Designing a minibinder for a Flavobacterium DUF4468 protein

The target is a DUF4468 domain-containing protein from Flavobacterium, and the sequence used may be just one domain of it. Its site spans several strands and a loop, where hydrophobic side chains lie among charged ones.

Target sequence: MKNLFNLILFLSVVCSAQIDNTFLLFQYRKFGINGKQINVEFKIINLTSIMVYKTIDNKMEMPFEIEKVKYDLLIKELKSAVELKPKEEEIICSHGNYLHIQYKENGKYKNIESECISPKMNSWAFSLLEKFLKLIDEKEIF

The binder has 66 residues and faces the site with two helices.

Starting design: SKEAKIKEIIRKLEKFAKQAERFFKKVRESDQDAEEKAESIERFLEHFEQWLDQLLEELEEILRQQ

Here is the predicted structure of the unmutated complex.
């Protein structure tokens, strides 16, 4: 009895360390003459579908669905990138951009921010940014 | 043209009605609990209300055109 109880407690502790796979908010902003702001909330519908609530420059887009498998793969990449504890390059750039991702982990909100993102600058965020934009059916030229 | 703009608004409403039908079916059939389903429906309706207000403002502007 005591050994089984300790095993159950150990498994409960291990399971409680998991990151919530709910993705709450994606924010992207491009500065300059052709600037824009994209705000997206992802909401789980069922085992196979995620609803995308997208706003561009304060105009609501019609909500649309994406495959949960594609969403889950990108969340896995996000979590892996965060665990590497990437170093943000603090640079001043003209006509830059800004990425903010907010998600919930173990009941706490976490925020990931990056700016001046390109293949050469803050490149750790570049791959994530491209994949999130593709997932929400948006394109940017960097 | 005024007519082409109105036709596009009607097309958006029709597309939304189909989207809403698919969404409600999926939520009803999901294995989420009642609180999660209610939250999902509430979020969808909140976005829809704002989107619809936006669309109706566009329609009013079109109807004011000469």
């Amino acid at each position: 009895m005591k050994n089984l109880f300790n095993l159950i407690l150990f498994l409960s502790v291990v399971c409680s360390a998991q990151i919530d796979n709910t993705f709450l908010l994606f924010q992207y902003r491009k500065f300059g003459i052709n600037g824009k702001q994209i705000n997206v909330e992802f909401k789980i519908i069922n085992l196979t579908s995620i609803m995308v609530y997208k706003t561009i420059d304060n105009k609501m887009e019609m909500p649309f669905e994406i495959e949960k498998v594609k969403y889950d793969l990108l969340i896995k990449e996000l979590k892996s990138a965060v665990e590497l504890k990437p170093k943000e390059e603090e640079i001043i750039c003209s006509h830059g951009n800004y990425l903010h991702i907010q998600y919930k982990e173990n009941g706490k909100y976490k925020n990931i921010e990056s700016e001046c993102i390109s293949p050469k600058m803050n490149s750790w965020a570049f791959s994530l940014l491209e994949k999130f934009l593709k997932l929400i059916d948006e394109k940017e030229i960097f | 043209s005024k007519e082409a703009k109105i036709k596009e608004i009607i097309r958006k409403l029709e597309k939304f009605a189909k989207q809403a039908e698919r969404f409600f079916k999926k939520v009803r059939e999901s294995d989420q609990d009642a609180e999660e389903k209610a939250e999902s429906i509430e979020r969808f309706l909140e976005h829809f209300e704002q989107w619809l207000d936006q669309l109706l403002e566009e329609l009013e502007e079109i109807l004011r055109q000469q």

Every structure here is computed, and every statement about binding rests on prediction rather than measurement. Each mutant is made from the running best, initially the starting design, and compared with it. Mutations always refer to the binder.

1. Problem: What does R43K, in helix 2, do to binding? Solution: Predicted affinity is about the same. Like arginine, lysine packs against target E41 and Y53 and forms a salt bridge with E41, so either positive side chain seems adequate. Binder S30 gains a hydrogen bond to the backbone of target I45, without evident benefit. The starting design remains the running best.

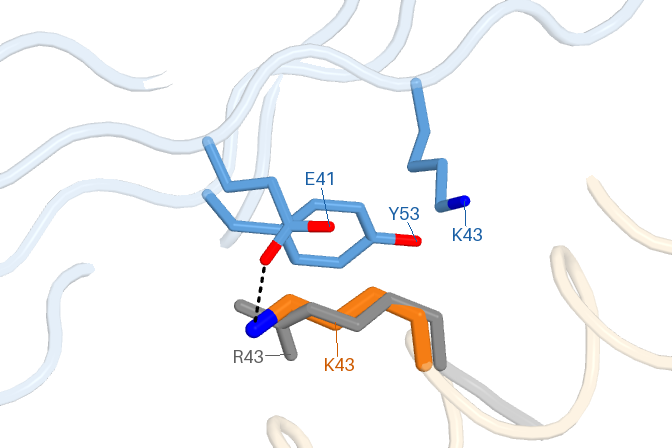
R43K beside target E41, K43 and Y53, with the old side chain gray, the new one orange and target residues blue. Throughout, dashed lines are the polar contacts of just the one model drawn; a bond that most other predictions lack is treated as absent in the text.

2. Problem: How does a mutant with K26L in helix 1, Q32M in the loop and F44W in helix 2 fare? Solution: The modelled interface deteriorates sharply, and the mutant is dropped. Leucine cannot make lysine's hydrogen bond to target S49 or its salt bridge with E65. Tryptophan keeps target Y53 and P63 but loses M51, and binder F23 loses target I45. Position 32 stays peripheral. The polar and hydrophobic losses could both matter.

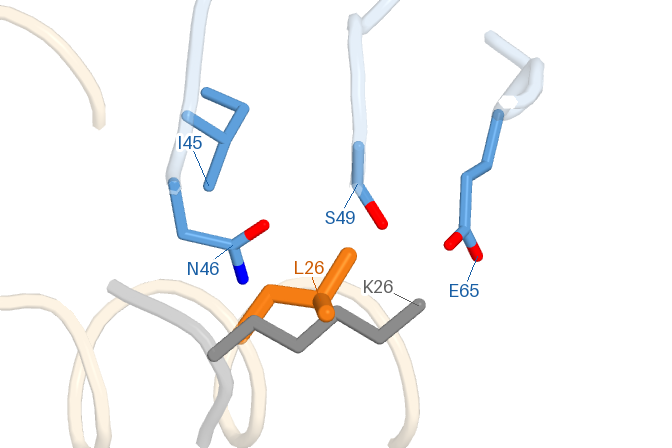
K26L with target I45, N46, S49 and E65.

3. Problem: What follows from H47Y, in helix 2? Solution: Predicted affinity increases. Tyrosine retains histidine's packing on target Y53, M60 and P63 and its hydrogen bond to the E61 backbone, and adds one to the K54 backbone. The longer aromatic side chain probably fills this spot better. Elsewhere, binder E58 gains a salt bridge with target K59, while binder E39 loses its bridge with target K43. This mutant becomes the running best.

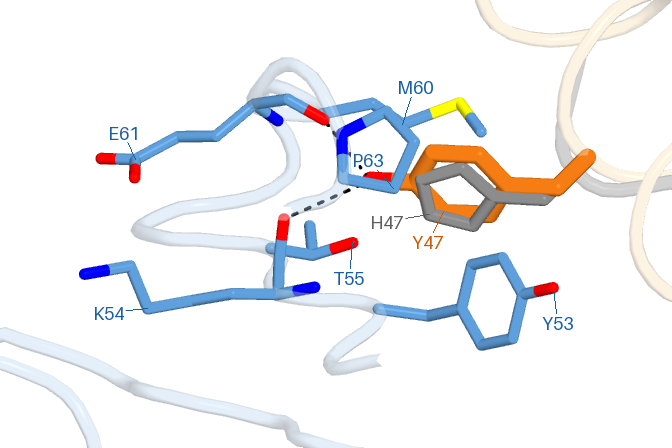
H47Y with target Y53, K54, T55, M60, E61 and P63, the old binder laid onto the new pose.

4. Problem: What happens when Q19L and K26Y in helix 1 join Y47V? Solution: The mutant is expected to be a weaker binder and is not kept. Valine still packs on target Y53, M60 and P63 but loses both backbone hydrogen bonds. L19 trades a hydrogen bond to the target P63 backbone for packing on M51 and P63. Y26 packs on target I45, N46 and S49 and hydrogen-bonds to E65, but forms no salt bridge. New bridges from binder R22 and E39 apparently do not compensate.

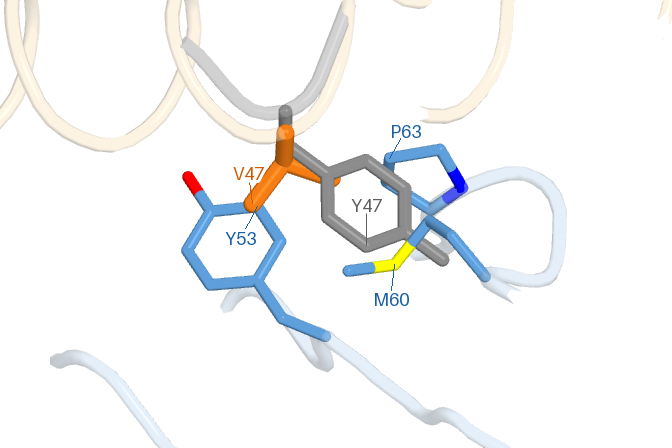
Y47V with target Y53, M60 and P63, the old binder laid onto the new pose.

5. Problem: What is the effect of F44E alone? Solution: It is expected to reduce affinity greatly, so F44 stays. Phenylalanine packs on target M51 and Y53, whereas glutamate offers only a hydrogen bond to Y53. Binder Q19 also loses its bond to the target P63 backbone. Placing a charge against this hydrophobic patch probably costs far more than the new bond returns.

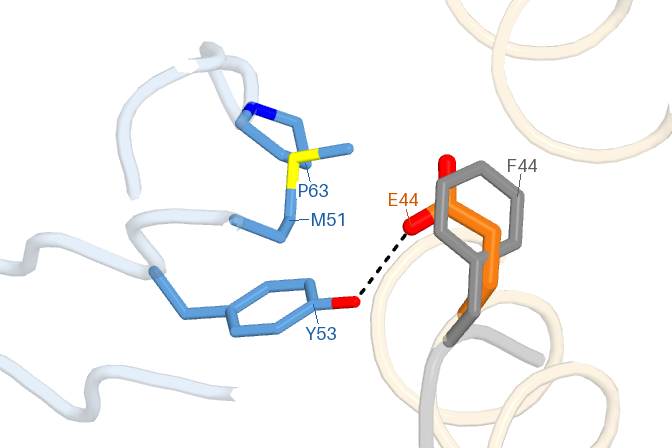
F44E with target M51, Y53 and P63.

6. Problem: How do F44I, Q50I and Q54L act together in helix 2? Solution: The modelled interface deteriorates severely, and the running best stands. The mutant cannot be placed reliably on the target, so its contacts are unknown. It gives up the ring that lay on target M51 and Y53, along with two glutamines that touched M60, of which Q54 also bonded to its backbone. No single mutation can be blamed.

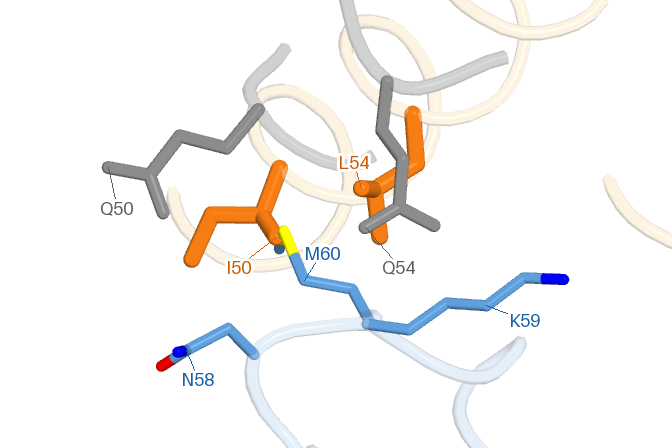
Q54L and Q50I with target N58, K59 and M60, the mutant laid onto the earlier design's pose.

7. Problem: What comes of combining K15E in helix 1 with S40I and Q50R in helix 2? Solution: The combination is predicted to boost binding and becomes the running best. Position 15 still packs on target M62, and position 50 on M60. I40 grazes target K43, I44 and I45, where serine grazed K43, I44 and Y53. Binder E39 regains its salt bridge with target K43. These modest shifts do not reveal which mutation is responsible.

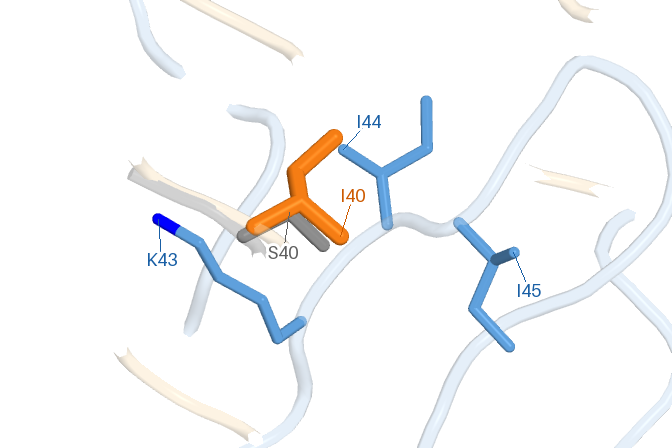
S40I with target K43, I44 and I45.

8. Problem: What does Q54M do on its own? Solution: Predicted affinity decreases, and Q54 is retained. Methionine preserves the packing on target K59 and M60 but lacks the amide that hydrogen-bonds to the M60 backbone. Binder K12 also loses contact with target M62. The exposed backbone of this loop seems to favor a polar partner.

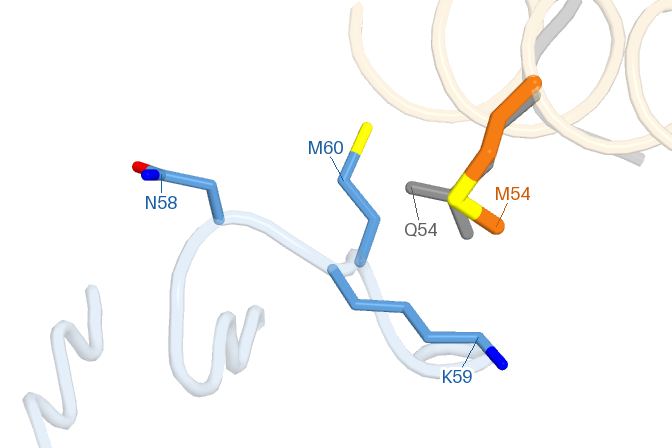
Q54M with target N58, K59 and M60.

9. Problem: How does Y47W compare with the running best? Solution: Predicted affinity barely moves, so Y47 stays. Tryptophan keeps the packing on target Y53, M60 and P63 and the bond to the E61 backbone, and it packs on K54 instead of hydrogen-bonding to it. Binder I40 gains packing on target I45, and binder F44 swaps packing on Y53 for a backbone hydrogen bond. A large aromatic that reaches target K54 may matter more than tyrosine's hydroxyl itself.

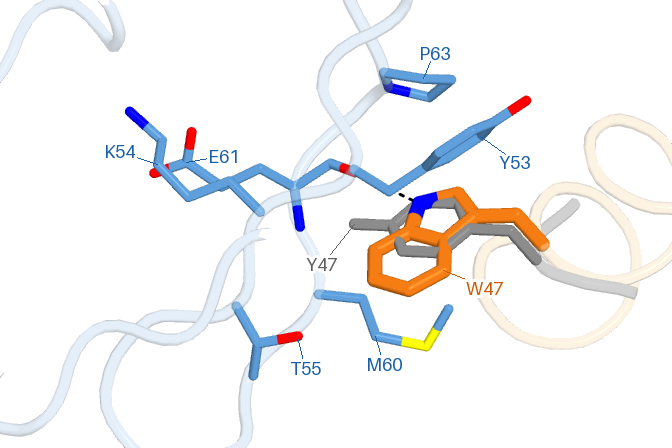
Y47W with target Y53, K54, T55, M60, E61 and P63.

10. Problem: What results from K12S, F16Y and K26E, all in helix 1? Solution: They are predicted to diminish binding and are discarded. E26 still hydrogen-bonds to target S49, but puts a negative charge near E65 where there was a salt bridge. The short S12 hardly reaches target M62, while Y16 packs on M62 and P63 as phenylalanine did. Repulsion is a plausible cause, though lost packing, including binder Q19 on target P63, may contribute.

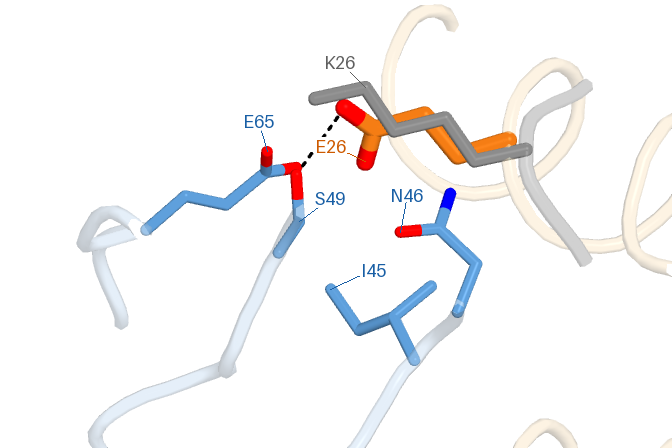
K26E with target I45, N46, S49 and E65.

11. Problem: What does Q32F, in the binder's loop, change? Solution: The modelled interface is about as good as before. Glutamine only brushes target I44, I45 and N46, while phenylalanine packs on I44. Extra hydrophobic contact at this edge appears to count for little, and the mutation is not adopted.

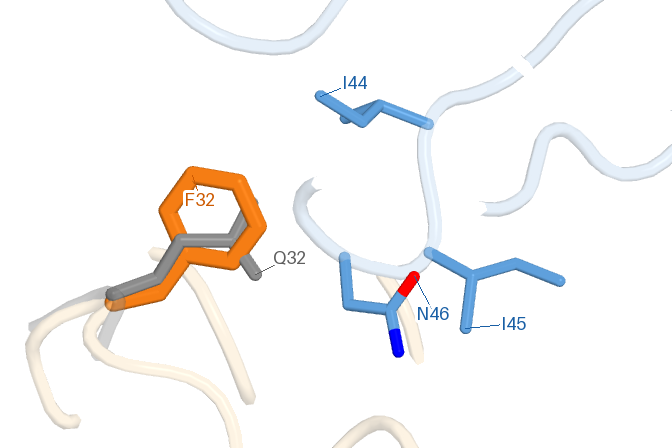
Q32F with target I44, I45 and N46.

12. Problem: What is the outcome of W51F, in helix 2? Solution: Predicted affinity is essentially unchanged. Phenylalanine covers target M60, E61 and M62 just as tryptophan does, which suggests that neither the second ring nor its NH group is required. The running best keeps W51.

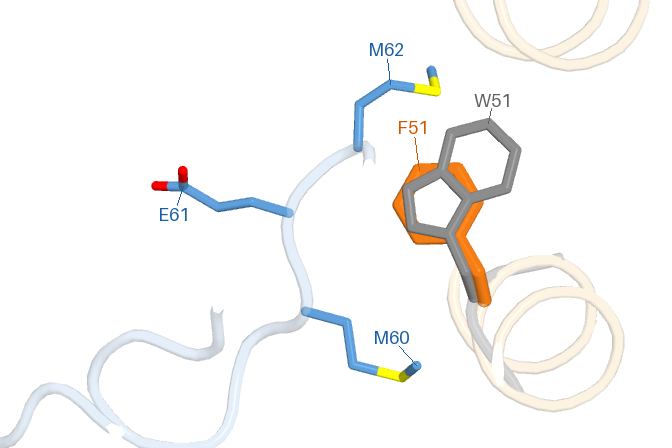
W51F with target M60, E61 and M62.

13. Problem: How does a mutant carrying F44W, Y47M and W51Y perform? Solution: It is expected to be a weaker binder and is set aside. W44 touches target Y53 but not M51. M47 loses target P63 and the bonds to the K54 and E61 backbones, while Y51 preserves tryptophan's contacts. Binder Q19 and R43 also lose packing on target P63 and Y53, respectively. Positions 44 and 47 are the likelier causes, though neither is isolated.

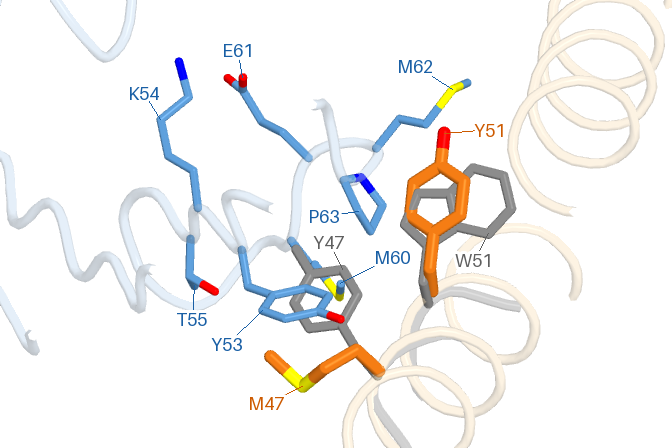
Y47M and W51Y with target Y53, K54, T55, M60, E61, M62 and P63.

14. Problem: What happens with W51H? Solution: Predicted affinity decreases steeply, and W51 stays. Tryptophan lay across target M60, E61 and M62, but the histidine mutant has no dependable placement to inspect. Since phenylalanine is tolerated, histidine is probably too small or too polar for this methionine-rich surface.

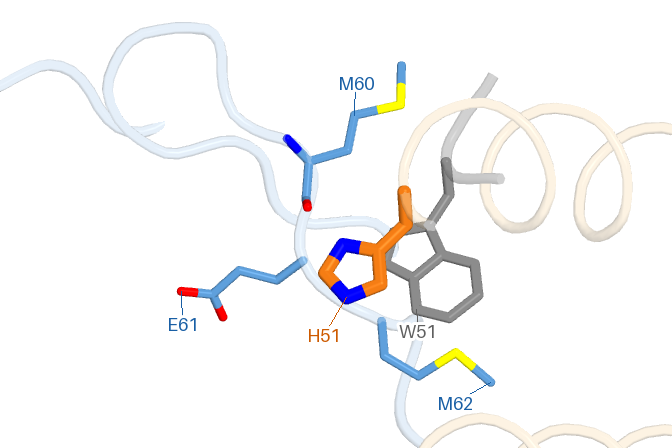
W51H with target M60, E61 and M62.

15. Problem: What do V27I in helix 1 and E39Y and Y47E in helix 2 do together? Solution: They are expected to reduce affinity drastically and are not carried forward. The binder's position becomes uncertain, so only the old contacts offer clues. V27 scarcely touched target I45, E39 formed a salt bridge with target K43, and Y47 supplied both packing and backbone bonds. A charge facing target M60 and P63 is a reasonable but unproven suspect.

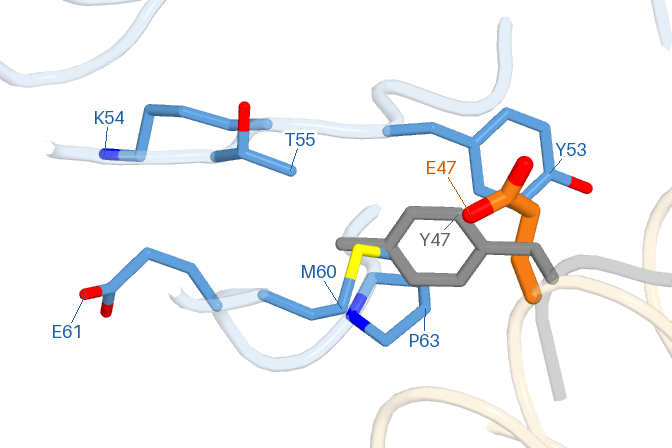
Y47E with target Y53, K54, T55, M60, E61 and P63.

16. Problem: What is the effect of E15H, V27M and Q54W? Solution: The modelled interface deteriorates markedly, leaving the running best in place. W54 retains target M60 but loses K59 and the backbone hydrogen bond. Binder E58 loses its bridge to K59, and binder K12 leaves target M62. H15 keeps M62, while M27 packs on target I45 and binder Q32 bonds to its backbone. These gains apparently cannot offset a looser hold on the target loop.

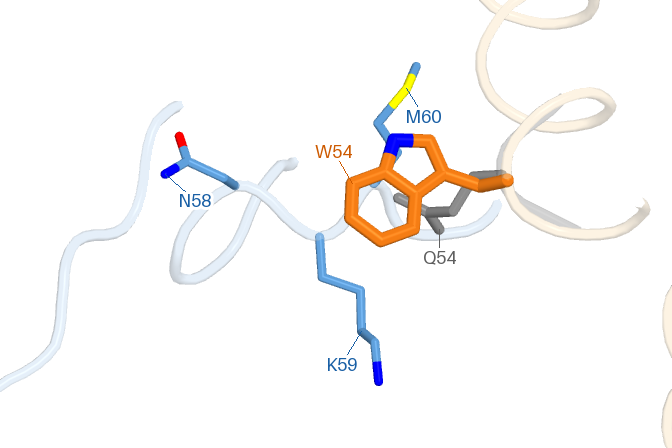
Q54W with target N58, K59 and M60.

17. Problem: How does F44Y fare? Solution: Predicted affinity holds roughly steady, and F44 is kept. Tyrosine preserves the packing on target M51 and Y53 and adds a backbone hydrogen bond with Y53, while binder K12 loses target M62. The shared six-membered ring appears to be what suits this patch.

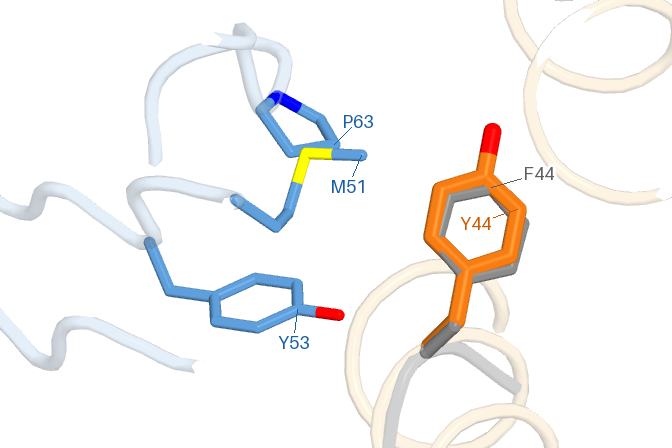
F44Y with target M51, Y53 and P63.

18. Problem: What follows when V27R is combined with R43K and Q54M? Solution: The mutant is expected to be a much weaker binder and is dropped. Its placement is too uncertain to yield contacts. R43K was neutral in an earlier background, and Q54M alone lowered predicted affinity less than this. V27R may add to the loss by putting a long, charged side chain near hydrophobic target I45, but it is not tested alone.

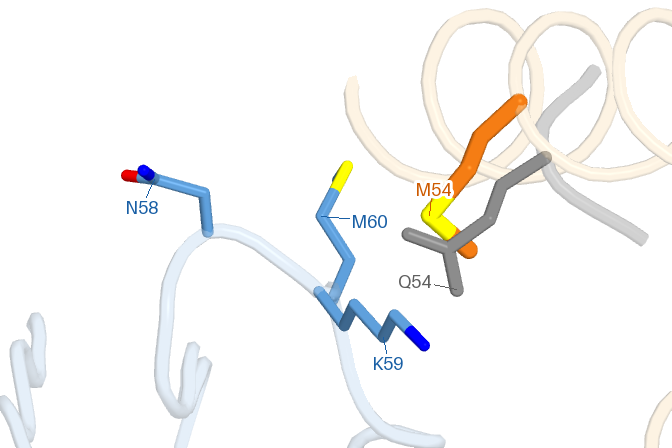
Q54M with target N58, K59 and M60.

19. Problem: What does I40Q do? Solution: It is predicted to diminish binding, so I40 stays. Isoleucine only skims target K43, I44 and I45, whereas glutamine packs on I45 and hydrogen-bonds to the I44 and I45 backbones. Binder Q32 and R43 gain contacts too. The contacts do not explain the decline, a reminder that more hydrogen bonds need not mean a better design.

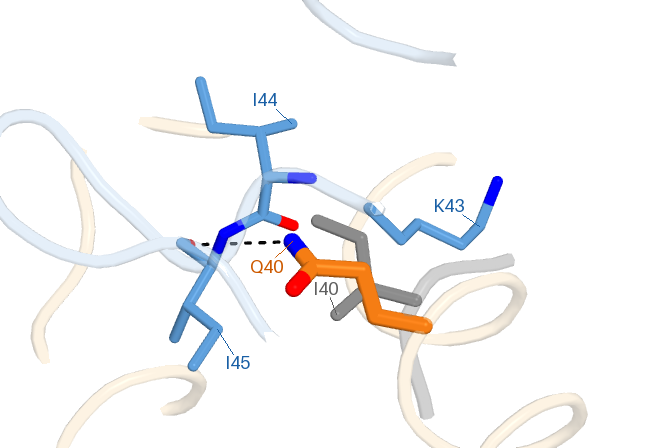
I40Q with target K43, I44 and I45.

The best design overall is mutant 7, which carries K15E, S40I, H47Y and Q50R. Its interface is modelled with confidence, and it is expected to be a much stronger binder than the starting design.

Final design: SKEAKIKEIIRKLEEFAKQAERFFKKVRESDQDAEEKAEIIERFLEYFERWLDQLLEELEEILRQQ

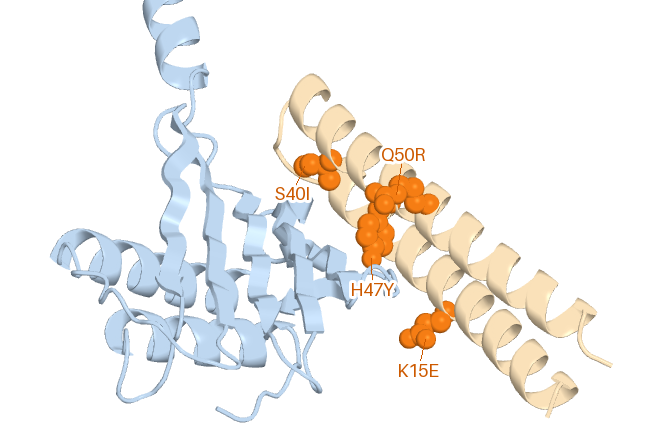
The whole final complex, with the target pale blue, the binder pale orange and side chains that differ from the start as orange spheres.

The predictions favor three aromatic side chains on binder helix 2. Position 44 takes phenylalanine or tyrosine against target M51 and Y53. Position 47 takes tyrosine or tryptophan, packing on target Y53, M60 and P63 and bonding to the E61 backbone. Position 51 takes tryptophan or phenylalanine across target M60, E61 and M62. On helix 1, F16 packs on target M62 and P63, and F23 on I45 and M51, though neither is tested alone.

Around this core, the predictions favor glutamine at binder position 54 for the target M60 backbone, and arginine or lysine at 43 for target E41. Lysine at 26 complements target S49 and E65, although its replacements all come with other mutations. E15, I40 and R50 are supported as a group, with isoleucine also preferred to glutamine at 40.

The clearest mutations to avoid, by these predictions, are F44E, W51H, Q54M and I40Q. Mutants with tryptophan at 44, or without an aromatic at 47, also fare poorly, but always carry other changes.